# Shaping a nanobody against a YpoC-like protein

The target is a YpoC-like domain-containing protein from Metasolibacillus meyeri, possibly just one domain of it. The binder is a 112-residue nanobody, numbered sequentially along its chain rather than by an antibody scheme.

Target sequence: MITVNKQLISQAAVDCWYTRWDELRFQIHEAHATRNGQAAQWMLQGIAHFIEFLIEVSGVESYDIQASYEILPLNGKERLLFVQANPAQYASYRQLDELYKETKKRCARLRM

Starting nanobody: EVQLVESGGGLVQAGGSLRLSCVASGIILSKNLMAWYRQPPGNERDWVATIFLDHLYYADSVKGRFTVSRDNAKNTLYLQMNSLEPEDTATYYCWDVFRNIWGQGTLVTVSS

Co-folded model of the target and the binder:
Amino acid sequence: MITVNKQLISQAAVDCWYTRWDELRFQIHEAHATRNGQAAQWMLQGIAHFIEFLIEVSGVESYDIQASYEILPLNGKERLLFVQANPAQYASYRQLDELYKETKKRCARLRM
Amino acid sequence: EVQLVESGGGLVQAGGSLRLSCVASGIILSKNLMAWYRQPPGNERDWVATIFLDHLYYADSVKGRFTVSRDNAKNTLYLQMNSLEPEDTATYYCWDVFRNIWGQGTLVTVSS
């Protein structure tokens, strides 16, 4: 189990990280609502932003699919693979949004 | 300084093959989330494929015809395109998703 660095998941740090997701989420929602074909691009940015946070707060150089991460919510590895495989799908957007919400809540619990 | 340079585009008949290259400098491709995108004439950019670590993902429209590979020693990403169709005509880009850096593109034209 790769543990989280609690100094890096302060409320301010997590809120800053989540604010970028709110911006991306708006773009992804608009892409699906208007059927403009751009959802995958915004989704890939959201996935990258999630993985960068995971790497940073876990104190590792890169994401390791074989590792267990304390920061990841239930079944987080499988869910992250699902969204990577299907970035244009609405279901992947919903899944990534749940991953962000759950991870934010998990950070609040872990910093205590 | 991060740079991505695509090459290998050109004119090819339907049913033909091309191999595109994306040479990277200033980053290590094996640790990055990399994508191939294409922009058909008069249209928005479309997702083609993603590579992250050992995982490869493809848009439905190219599955079975296109293959992504990476040469870590040359820090080069490849897109092998087989069974090309006129609908594959586009400018092809590689994208470093973590850094949000695009190459300048290489034009592929598939004639009927």

The starting design lies across a target helix running through A40, Q41, L44, A48 and I51. Its framework residues Y37 and W47 meet one end of this stretch, while W95, V97 and F98 of the CDR3 loop follow it along. CDR2 reaches toward the target's Y63, L81, Q84 and A85.

All structures and outcomes here come from a prediction model, and real binding may differ. Each mutant is built on, and compared with, the best design so far, called the reference. Substitutions are always in the nanobody.

1. What does F52L do in CDR2? The original ring rests against the target's I51 and Y63. Predicted affinity decreases sharply. Leucine keeps Y63 but loses I51, and the neighboring binder residue L53 lets go of Y63. Although still hydrophobic, leucine probably lacks the breadth to span this patch.

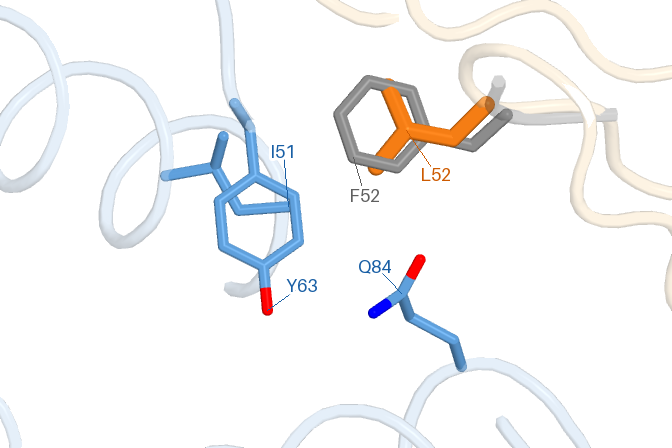
F52L beside target residues I51, Y63 and Q84, with the old side chain in gray, the new one in orange and the target's residues in blue. Only one of the repeated predictions is pictured each time, with dashes for its possible hydrogen bonds; only those that persist from model to model count as bonds in the text.

2. How does L33I+F52L+Y57W fare? L33 in CDR1 touches the target's A48, F52 covers I51 and Y63, and Y57 in CDR2 lies against Q84 and A85. This mutant comes out far behind in the prediction. It has no reliable placement on the target, so its contacts cannot be read. F52L was costly alone and may be enough to explain the result.

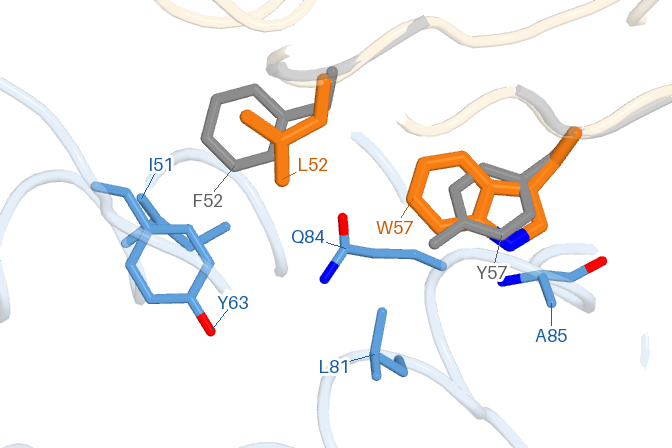
Y57W and F52L with target residues I51, Y63, L81, Q84 and A85.

3. What happens with H55K? This CDR2 histidine leans on the target's L81. Computed binding goes down steeply. Lysine only grazes I65, and framework residue W102 loses the target's Q41. In this arrangement, a flexible, charged chain seems a poor replacement for a ring beside leucine.

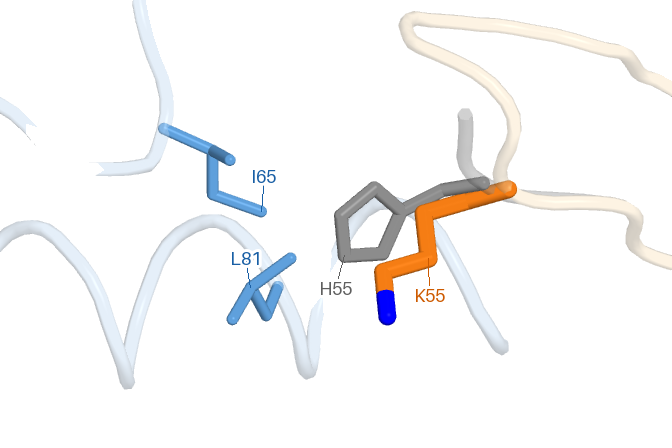
H55K with target residues I65 and L81.

4. What about L33F+A35D+V97I? L33 meets the target's A48, A35 in CDR1 brushes L44, and V97 sits against that same leucine. The set is predicted to be severely damaging, and the model finds no dependable binding arrangement. A charge beside hydrophobic L44 is a plausible cause, but so is crowding from the two larger side chains.

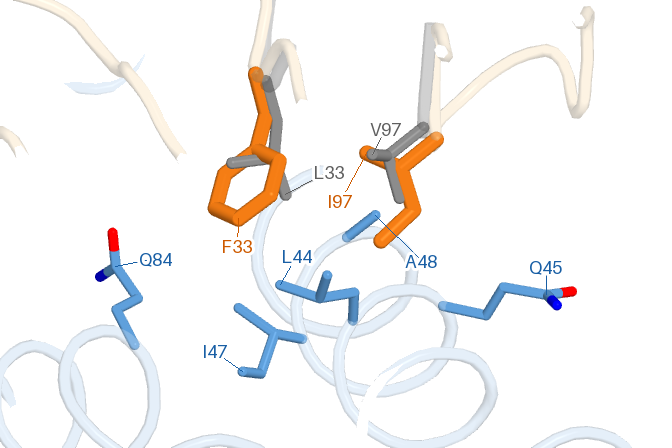
L33F and V97I, with the mutant laid onto the earlier design's pose, among target residues L44, Q45, I47, A48 and Q84.

5. Where does H55K+L56T+Y57N lead? In CDR2, H55 touches the target's L81, L56 has no consistent contact, and Y57 covers Q84 and A85. Predicted affinity increases, and this mutant becomes the reference. The nanobody shifts: K55 rests on A85, N57 hydrogen-bonds to the A85 backbone, and T56 still has no regular partner. L33 trades the target's A48 for L44, I47 and Q84, while F52 leaves I51 and now lies over I65, L81, Q84 and A85. The new seating may explain why H55K, harmful alone, is acceptable here, though no single substitution can take the credit.

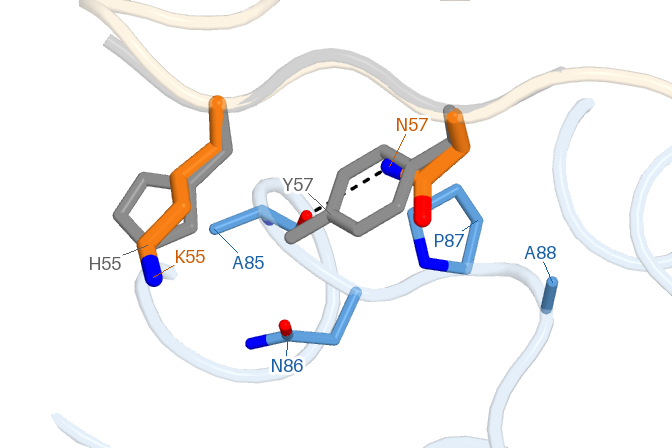
Y57N and H55K, with the old binder laid onto the new pose, near target residues A85, N86, P87 and A88.

6. What does the added hydroxyl of F98Y do? This CDR3 ring now nestles among the target's I51, Y63, I65 and Q84. The substitution is predicted to be tolerated, with essentially no change, so the reference stays. Tyrosine keeps those partners and adds a hydrogen bond to Q84. The ring likely does the work, and the new bond may only repay the cost of taking the hydroxyl out of water.

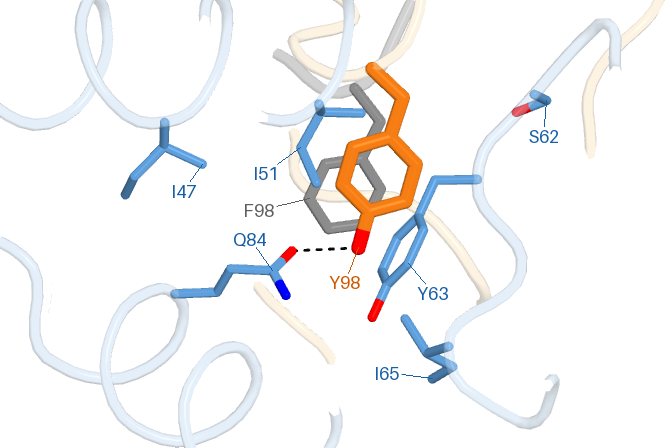
F98Y with target residues I47, I51, S62, Y63, I65 and Q84.

7. How does the interface respond to L33D+T50K+F98G? L33 contacts the target's L44, I47 and Q84, T50 in CDR2 touches L44, and F98 fills its site by I51 and Y63. Computed binding goes down heavily. D33 and G98 hardly reach the target, although K50 keeps L44, gains P87 and hydrogen-bonds to the Q84 backbone. The new contacts probably cannot make up for so much lost hydrophobic packing.

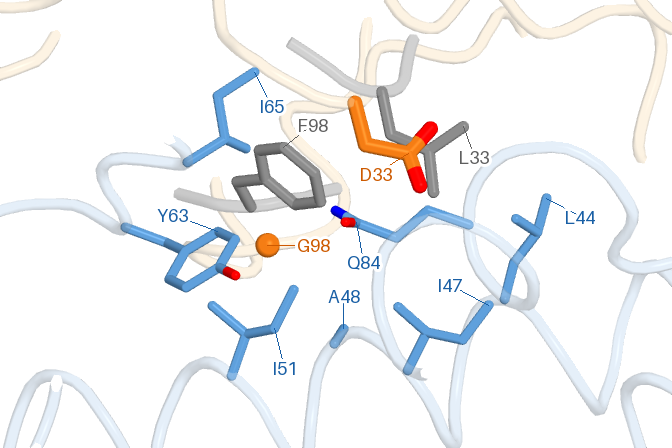
F98G and L33D with target residues L44, I47, A48, I51, Y63, I65 and Q84.

8. What comes of F52L+W95T+R99Q? F52 spans the target's I65, L81, Q84 and A85, W95 covers L44, Q45 and A48, and R99 in CDR3 skims E61 and S62. The prediction puts this mutant well behind. L52 retains only Q84 and A85, T95 has no lasting contact, and Q99 stays marginal. The binder's Y37 also loses the target's Q41. Shrinking two aromatics at once likely leaves the interface underfilled.

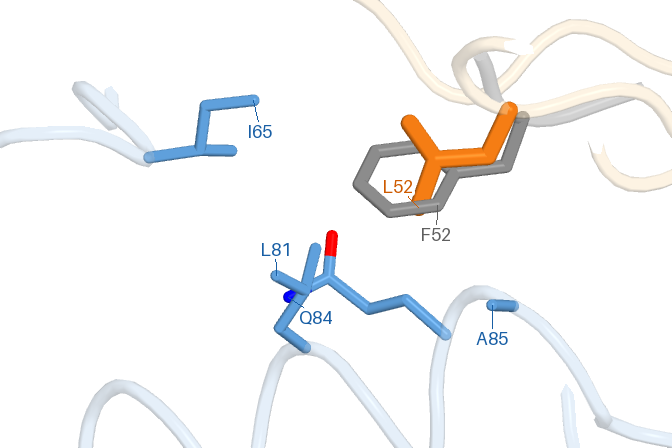
F52L with target residues I65, L81, Q84 and A85.

9. And A35Y+F52N+K55I? A35 lies just within reach of the target's L44, F52 covers the patch around L81, and K55 rests on A85. Predicted affinity decreases greatly, with no trustworthy complex to inspect. Tyrosine may not fit at 35, and asparagine would offer little to the hydrophobic surface under 52, but these effects cannot be separated.

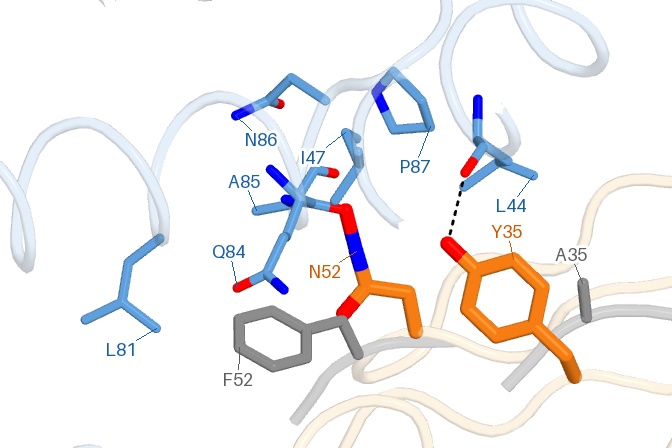
F52N and A35Y with target residues L44, I47, L81, Q84, A85, N86 and P87.

10. What is the effect of T50F alone? The small threonine sits against the target's L44. The substitution is predicted to be very damaging, and the nanobody no longer settles convincingly on the target. Phenylalanine suits leucine chemically, so the likelier problem is room for a rigid ring.

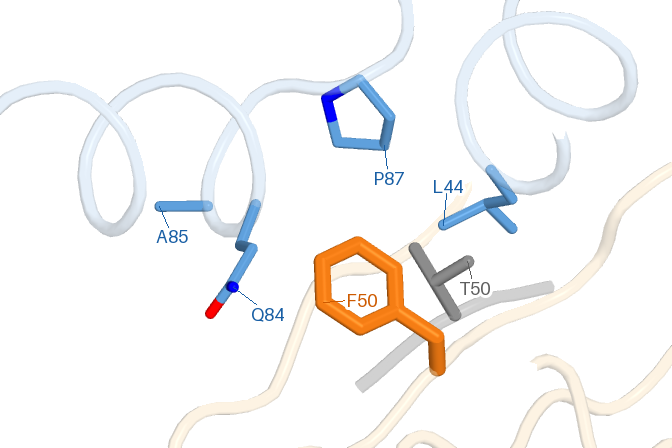
T50F with target residues L44, Q84, A85 and P87.

11. What does W95A change? The tryptophan lies across the target's L44, Q45 and A48. Computed binding goes down by a wide margin. Alanine makes no stable contact, and the binder's Y37 loses both its hydrogen bond to the Q41 backbone and its packing against Q41 and L44. Y37 also slipped in the mutant containing W95T, suggesting that the large ring helps seat the framework.

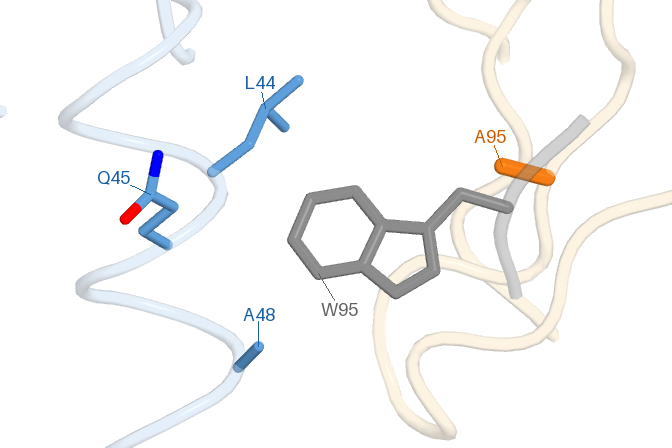
W95A with target residues L44, Q45 and A48.

12. How does K31L play out? This CDR1 lysine only brushes the target's I65. The substitution is predicted to be advantageous and is carried into the new reference. Leucine's contact with I65 is just as faint, while framework residue W47 gains a backbone hydrogen bond to the target's Q38. The local contacts do not explain the gain, which may be indirect.

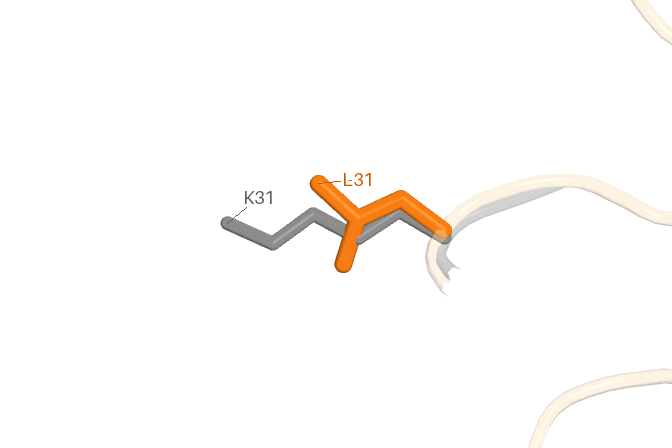
K31L, with no target residue close enough to be drawn.

13. What follows from L33F+N57S+R99E? L33 sits against the target's L44, I47 and Q84, N57 bonds to the A85 backbone, and R99 grazes S62. This mutant comes out a long way behind in the prediction. The nanobody shifts, with F33 trading Q84 for A48, S57 touching A85 without the bond, and E99 making no regular contact. The binder's W47 regains P87 and F52 regains I51, hinting at a slide back toward the starting arrangement.

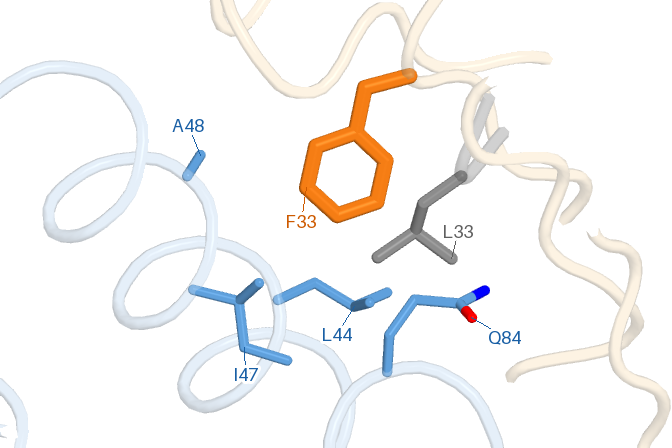
L33F with target residues L44, I47, A48 and Q84.

14. How does N57L compare? The asparagine hydrogen-bonds to the backbone of the target's A85. Predicted affinity decreases. Leucine leans on P87 instead, and although the binder's K55 gains a hydrogen bond to N86, W47 loses its bond to Q38 and V97 leaves L44. Leucine is similar in size but has no amide, which suggests the polar link to A85 matters in this seating.

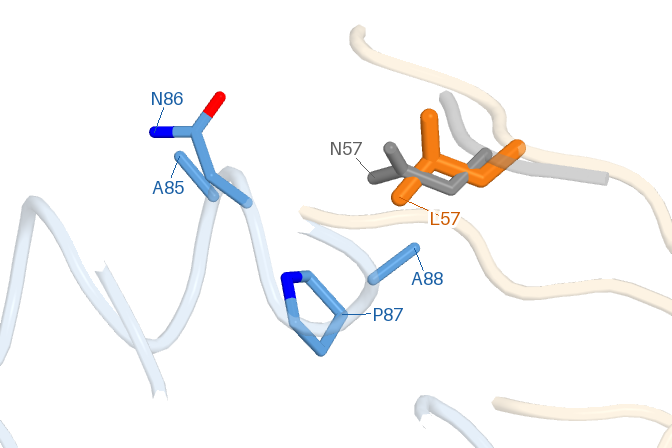
N57L with target residues A85, N86, P87 and A88.

15. What does F52Q+L53F+R99M bring? F52 covers the target's I65, L81, Q84 and A85, its neighbor L53 skims I65, and R99 skims S62. Computed binding goes down. Q52 hydrogen-bonds to Q84 but gives up the ring's other partners, while F53 and M99 make fuller contact with I65 and S62, respectively. These gains at the edge seem not to replace the aromatic at 52.

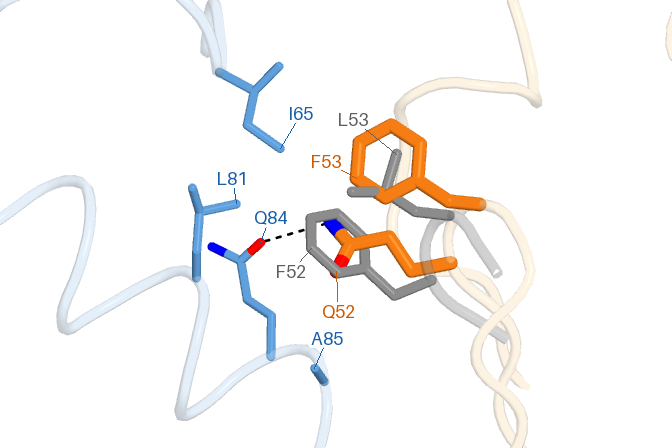
F52Q and L53F with target residues I65, L81, Q84 and A85.

16. What is the result of K55I+A59S+F98Y? K55 rests on the target's A85, A59 in CDR2 lightly touches G37 and Q38, and F98 sits among I51, Y63, I65 and Q84. The combination is predicted to be damaging. I55 keeps A85, S59 has no steady partner, and Y98 again bonds to Q84. As in the previous two mutants, the binder's W47 loses its bond to Q38 and V97 loses L44. F98Y was neutral earlier, so suspicion falls on the other two substitutions, though neither is isolated.

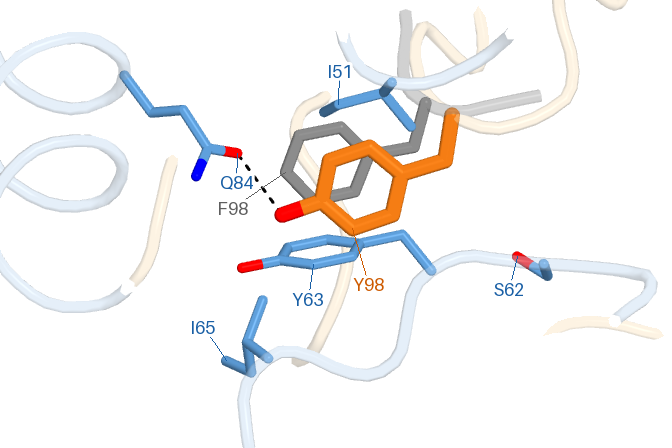
F98Y with target residues I51, S62, Y63, I65 and Q84.

The best design overall is mutant 12, which carries K31L+H55K+L56T+Y57N. It comes out far ahead of the start in the prediction, and its interface is modelled with confidence.

Final nanobody: EVQLVESGGGLVQAGGSLRLSCVASGIILSLNLMAWYRQPPGNERDWVATIFLDKTNYADSVKGRFTVSRDNAKNTLYLQMNSLEPEDTATYYCWDVFRNIWGQGTLVTVSS

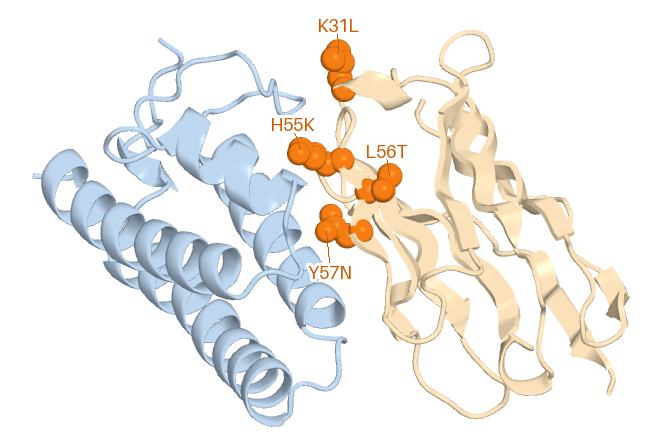
The whole final complex, with the target in pale blue, the binder in pale orange and the side chains that differ from the start as orange spheres.

What does this target want from a binder? The predictions favor close packing around its L44, supplied by the nanobody's L33, Y37, W47, T50, W95 and V97. They also favor aromatic rings at three binder positions: tryptophan at 95 over L44, Q45 and A48, phenylalanine at 52 over I65, L81, Q84 and A85, and phenylalanine or tyrosine at 98 by I51 and Y63. Hydrogen bonds to the target's backbone complete the modelled interface, from Y37, R45 and W47 to Q41, from W47 to Q38, and from asparagine at 57 to A85. Leucine is preferred to lysine at 31, while lysine at 55 helps, if at all, only alongside the other CDR2 substitutions.

The predictions argue against shrinking 52 or 95, putting a bulky ring at 50, or making 57 a leucine. Replacing L33, enlarging A35 and removing the ring at 98 also look unfavorable, though those changes appear only in combinations.